# Minibinder interface with an Edaphobacter Hsp90 activator homologue

Target, an Activator of Hsp90 ATPase homologue 1/2-like C-terminal domain-containing protein from Edaphobacter: MAAVVEQAEGKGLKLELTRVIKASRERVFDVWTRPEFVRQWFGGEVRPCSRAEADPRAGGTYLFEMTGTTGGSGTDVSTSRVTGRYVTVNPFDLLVFTWCGDWNPTEESLVTVALRDVDGGTEIKLTQERFATEASRDAHRNGWTGPLDKLVRFAETK

Starting minibinder, 74 residues: MSEIDRKVEEVRPYAPMIFAMGGSRELREALVELLRAYEEYKAARRAGSPEEEEKLRRVVEAYRRFREELEKYE

Structure prediction before any mutation:
């Protein structure tokens, strides 16, 4: 049985994560769309963002790279790349883009970042769907946790 | 292919993403241990080593710990 086996049975695979950020929707939207800001939060502790390029408009493309080690005893440096295309760019409330990581180049998922005003700031709701496998969905759900926490801190401190 | 082989091989393609975007240090360490244990198990299996059963038990335990860390979110 191949590693990529079962495709969507029924409802399709998706994840949803929510954060409340003590910043305006305009600030939060800029943090997601301006490459110089993306470089501050995208990626993990041991593989921070090393390159960010974005043309944030419908049909525009983006490329983010994360470079570093594994954080353990290994010293090898590796780069991971995410690429995609913006589907919807509605300042300051909705961003939709495709997502393809170079670790699984045949899987294209869809990310939706929805922003709304709430008491004390902005609620961000991130959903991602069209995963090929539960393993991918689970890995991405966990993987977003660190970068989103960095994003919150960055957006709140400017 | 055994059940444990299938379980570990489903995770392996996503190891770069887990290291890249990160979860906790605990998750990354659990993943490193799982992959190392799995390689040692496969080597023992190929060699017919008397240690094969113990190496398999280490893979099973490493997988359980990895799943526990992976499922921590929010």

## The site

The site combined a target helix running from Ala135 to Pro147, strand residues including Met66 and Trp99, and loops carrying Phe42 to Arg47 and Trp103. Binder helix 2 lay across it, while helices 3 and 4 reached the edges. All structures and changes in binding described here came from computational predictions, and none was measured. Every swap was made in the binder and judged against the working design, the best one up to that point.

## The Glu45 loop and the middle of helix 2

The first design, R28H, made the modelled interface deteriorate. Binder Arg28, in helix 3, had formed a salt bridge with target Glu45 and rested against Val46. Histidine, shorter and mostly neutral, kept only the Val46 contact. The missing charge pair was a likely cause, although distant polar links to target Asp138, Arg141 and Asn142 also disappeared.

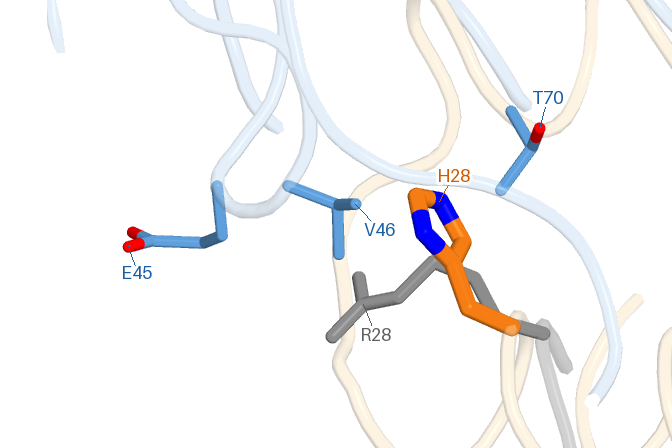
R28H beside target Glu45, Val46 and Thr70, with the old side chain gray, the new one orange and target residues blue. In every panel, a dashed line is a polar contact in that particular model; the discussion ignores those that don't recur across predictions.

A20G was also expected to hurt. In binder helix 2, Ala20 had made a backbone hydrogen bond to target Gly44 while its methyl group touched Arg47 and Met66. Glycine preserved the bond but gave up the packing, and its flexibility may have weakened the helix.

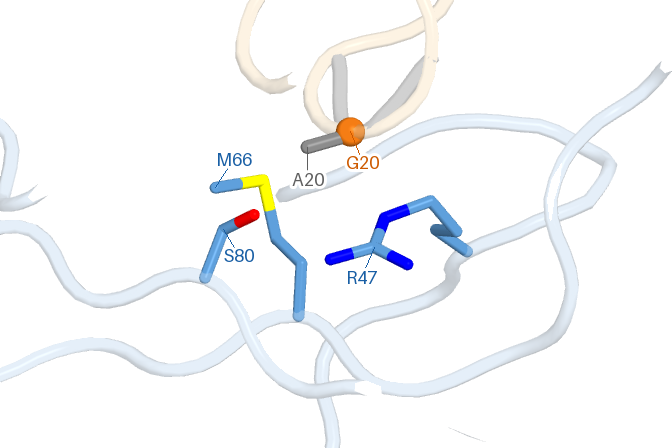
A20G with target Arg47, Met66 and Ser80.

With M17L, predicted affinity increased, and this became the working design. Both side chains, in binder helix 2, sat against target Trp103, Ala139 and His140, so the contacts did not explain the gain. Leucine is branched and less flexible than methionine, and may have filled the same space at a lower cost in mobility.

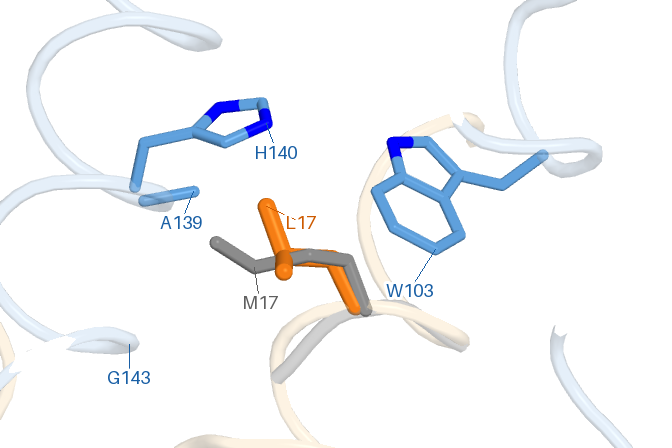
M17L among target Trp103, Ala139, His140 and Gly143.

L17Q+Y73P was predicted to diminish binding sharply. Binder Gln17 kept leucine's neighbors and added a hydrogen bond to the backbone of target Ala139, but placed a polar amide in largely nonpolar surroundings. Near the binder's C-terminus, proline gave up the contact Tyr73 had with target Arg141, and binder Glu71 came close to the like-charged target Asp138. Either swap could have been responsible.

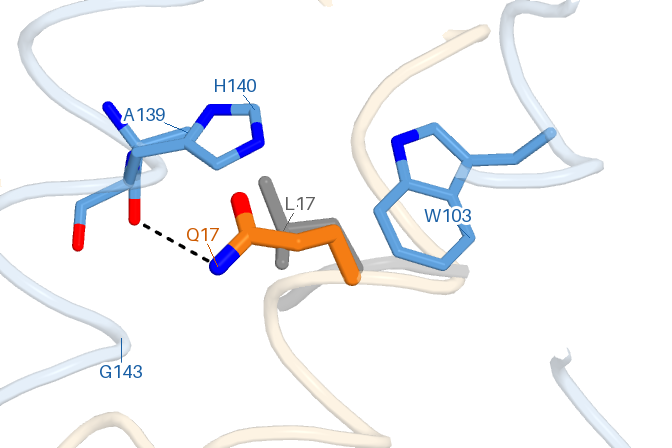
L17Q among target Trp103, Ala139, His140 and Gly143.

## The Asn142 edge and the flanks of helix 2

For G23T+L27H, the predicted effect was negative. Gly23, in the binder loop after helix 2, had hydrogen-bonded through its backbone to target Asn142. Threonine lost that bond and instead leaned on Asn142 and Thr145. In helix 3, Leu27 had only grazed Asn142, whereas histidine packed against it and formed a hydrogen bond. The loop may have needed glycine's conformational freedom, but the two swaps were not separated.

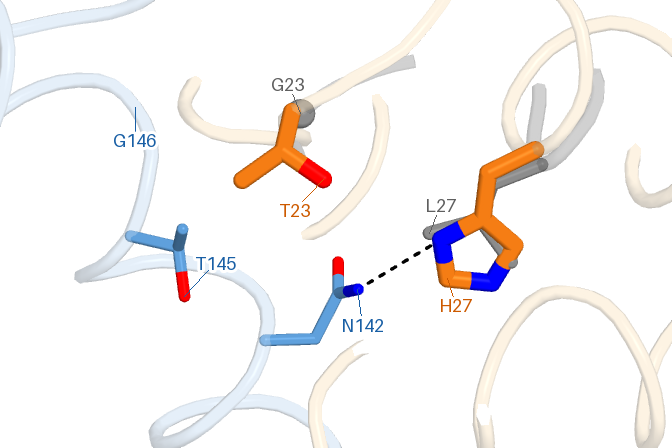
G23T+L27H near target Asn142, Thr145 and Gly146.

A20V+R28E was expected to hurt badly. The complex could not be placed reliably, leaving the new contacts unknown. Valine added branched bulk where binder Ala20 had met target Arg47 and Met66, and glutamate put a negative charge where binder Arg28 had paired with target Glu45. Crowding and repulsion were both plausible, but unconfirmed.

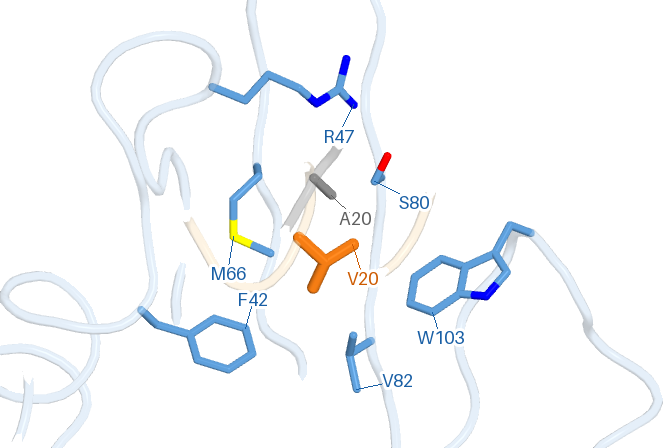
A20V with target Phe42, Arg47, Met66, Ser80, Val82 and Trp103.

Predicted affinity decreased steeply with P16V. Valine touched target Trp103 just as binder Pro16 had, so the contacts offered no explanation. Proline's rigid ring may have set the shape of the start of helix 2, or fitted the indole more closely.

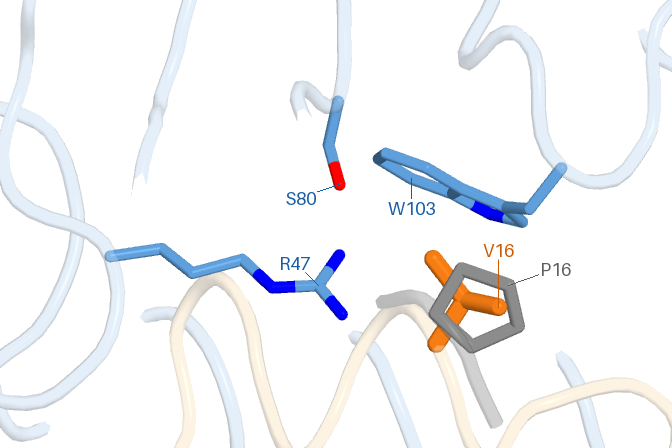
P16V beside target Arg47, Ser80 and Trp103.

R28W caused a large deterioration in the modelled interface. The binder's new tryptophan retained contact with target Val46 and reached Gly71, but could not replace arginine's salt bridge to Glu45. Together with the histidine result, this suggested that the position needed charge more than aromatic surface.

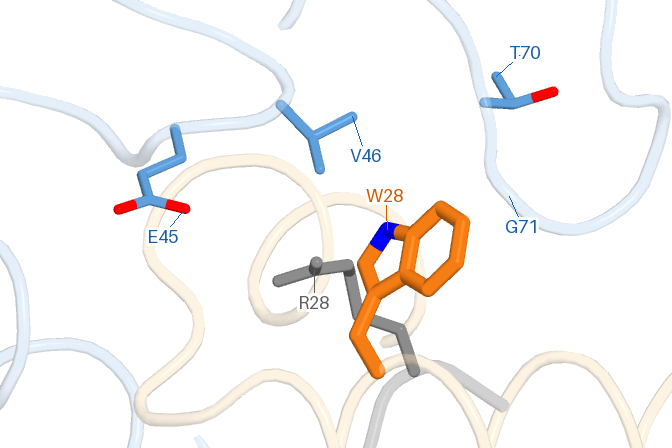
R28W near target Glu45, Val46, Thr70 and Gly71.

M21Y had a strongly negative predicted effect. Binder Met21, in helix 2, had nestled among target Met66, Trp99, Gly143 and Trp144. Tyrosine kept Met66 and Gly143 and picked up Gly43, but lost both tryptophans. Binder Arg28 also let go of target Glu45 and Val46. The rigid ring probably could not follow methionine into this hydrophobic recess and disturbed the neighboring contacts.

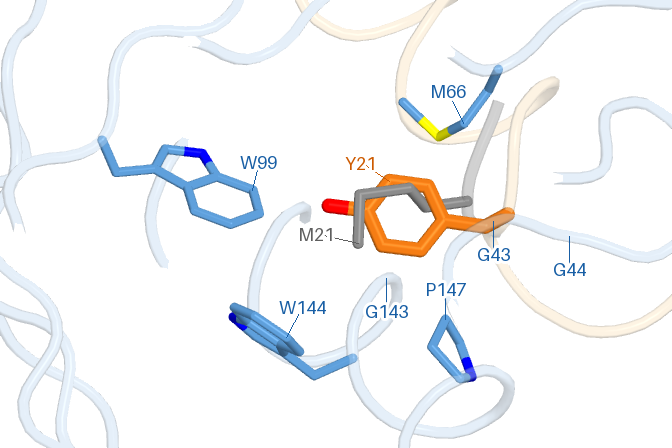
M21Y among target Gly43, Gly44, Met66, Trp99, Gly143, Trp144 and Pro147.

## Helix 3, position 17 and the C-terminus

L27V+F66Y was predicted to boost binding, and both swaps entered the working design. Binder Val27 settled against target Asn142, which leucine had only brushed, and binder Ile18 gained contact with the same residue. Position 66, in binder helix 4, had no lasting target contact as either phenylalanine or tyrosine. A closer fit around Asn142 was one possible explanation, though an indirect contribution from Tyr66 could not be excluded.

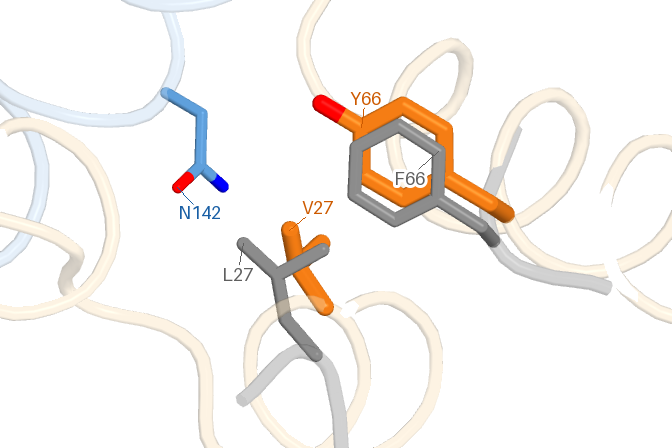
L27V+F66Y with target Asn142.

The modelled interface deteriorated with L17M+E74Q. Binder Met17 touched target Trp103, Ala139 and His140 as leucine had, while binder Ile18 lost Asn142. At the C-terminus, glutamine removed the negative side chain that binder Glu74 had held near target Asp138, and hydrogen-bonded to Arg141. That change looked favorable, making the return to methionine the likelier culprit, but this design alone could not establish it.

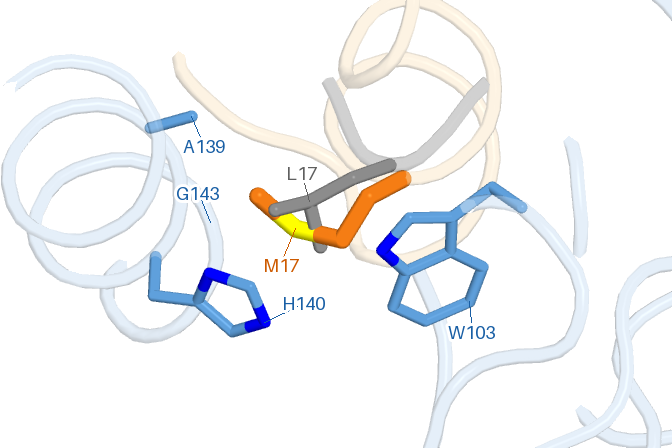
L17M among target Trp103, Ala139, His140 and Gly143.

E74A was expected to help and was carried forward. Alanine made no persistent contact with the target, but it removed the like-charge encounter between binder Glu74 and target Asp138. Binder Leu70 also gained a backbone hydrogen bond to target Asn142, although binder Met21 lost Trp144. Relief of repulsion probably let the end of helix 4 sit more comfortably.

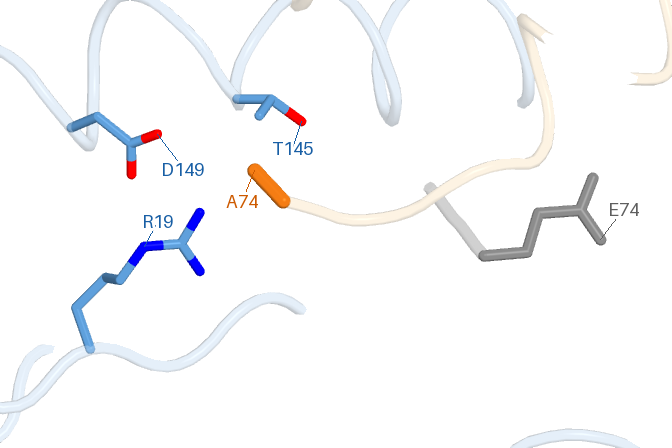
E74A with target Arg19, Thr145 and Asp149, the old binder laid onto the new pose.

L17M, now on its own, lowered predicted affinity greatly. Methionine kept leucine's contacts with target Trp103, Ala139 and His140 and even added Gly143, while the backbone bond from binder Leu70 to target Asn142 vanished. Leucine had now been preferred in different backgrounds, suggesting that its shape mattered more than methionine's extra reach.

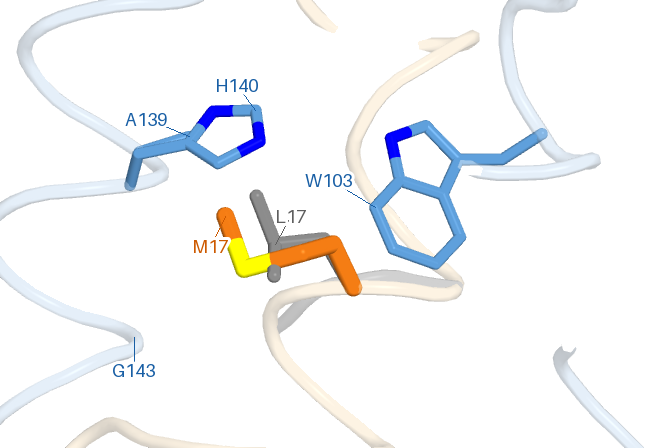
L17M with target Trp103, Ala139, His140 and Gly143.

## The Trp103 patch and the Gly44 contact

The predicted effect of P13A was negative. In the binder loop before helix 2, proline and alanine both made only glancing contact with target Trp103. Binder Glu10 gained contact with target Ala135, but binder Leu70 lost its bond to Asn142. The local contacts explained little, and proline may have served mainly to stiffen the loop.

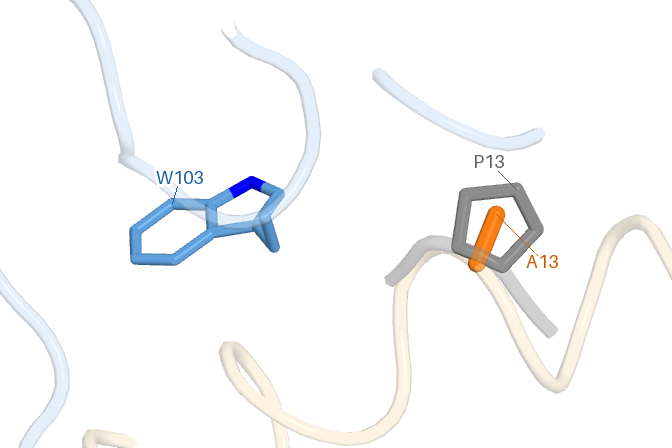
P13A beside target Trp103.

A20R was predicted to diminish binding. Binder Arg20 kept the backbone bond to target Gly44, touched Ser78 and hydrogen-bonded to Ser80 and the Thr69 backbone. However, alanine's packing against target Arg47 and Met66 was gone, as were the links from binder Arg28 to target Glu45 and from binder Gly23 to target Asn142. Accommodating the long side chain apparently cost more than its new bonds returned.

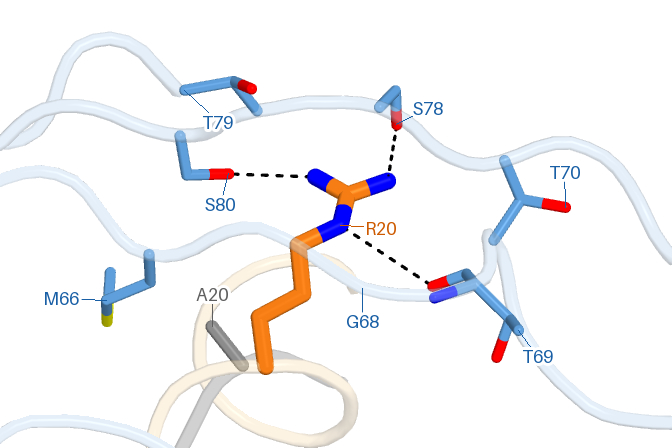
A20R among target Met66, Gly68, Thr69, Thr70, Ser78, Thr79 and Ser80.

P16S was expected to hurt severely. Serine traded the packing of binder Pro16 on target Trp103 for a hydrogen bond to Ser80, and binder Gly23 and Leu70 both lost their backbone bonds to target Asn142. Since valine had also fared poorly while still touching Trp103, proline's ring and backbone constraint seemed the important features.

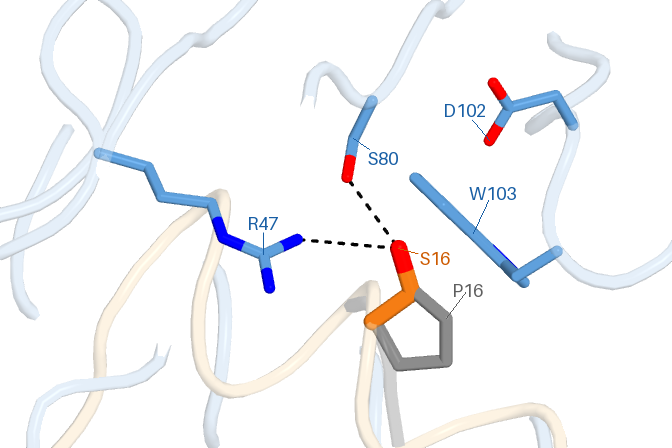
P16S near target Arg47, Ser80, Asp102 and Trp103.

With A20Y, the modelled interface deteriorated markedly. Binder Tyr20 kept the backbone bond to target Gly44 and lay against Val46, Arg47 and Thr70, but lost alanine's contact with Met66. New backbone bonds formed from binder Met21 and Gly22 to target Gly44 and Gly146, respectively, while those from binder Gly23 and Leu70 to target Asn142 broke. As with arginine, the bulk probably shifted the binder out of its preferred seat.

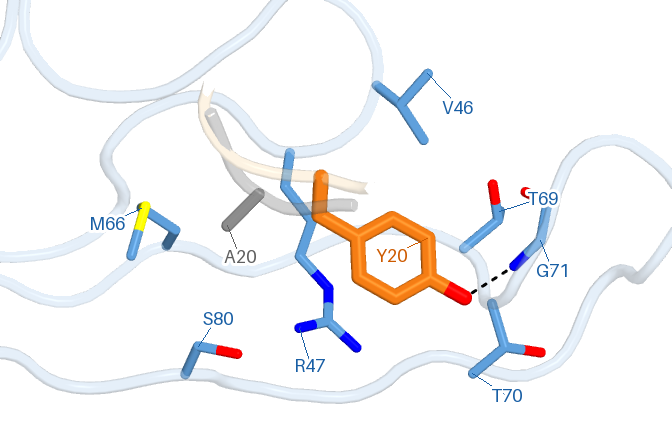
A20Y among target Val46, Arg47, Met66, Thr69, Thr70, Gly71 and Ser80.

## The whole interface

The best design carried M17L+L27V+F66Y+E74A. Its interface was modelled with confidence, and its predicted binding was far better than that of the starting minibinder.

Its sequence: MSEIDRKVEEVRPYAPLIFAMGGSREVREALVELLRAYEEYKAARRAGSPEEEEKLRRVVEAYRRYREELEKYA

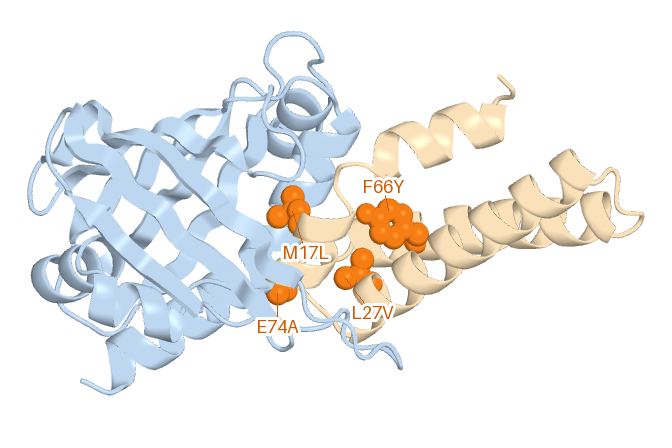
The whole final complex, with the target pale blue, the binder pale orange and side chains that differ from the start as orange spheres.

## What this target wants

The predictions favored a closely fitted, nonpolar binder helix 2. Proline suited position 16 against target Trp103, and leucine suited position 17 among Trp103, Ala139 and His140. Position 20 did best with alanine, which touched target Arg47 and Met66 while its backbone bonded to Gly44. Flexible methionine was preferred to tyrosine at 21, in the recess around target Met66 and Trp99. Just before the helix, proline was favored at 13, and binder Tyr14, never varied, packed on target Trp103 and hydrogen-bonded to Asn104.

At the edges, the predictions favored arginine at binder position 28 to pair with target Glu45, and a small neutral residue at 74 in place of an acid near target Asp138, which formed a salt bridge with the untested binder Arg67. Target Asn142 was held by backbone bonds from binder Gly23 and Leu70 and by packing from Ile18 and Val27, although positions 23 and 27 were only changed in paired swaps.

The changes to avoid, on these predictions, were replacing either proline, returning to methionine at 17, shrinking or enlarging Ala20, putting tyrosine at 21 and removing the positive charge at 28. New hydrogen bonds or extra bulk repeatedly failed to compensate when the existing fit was disturbed.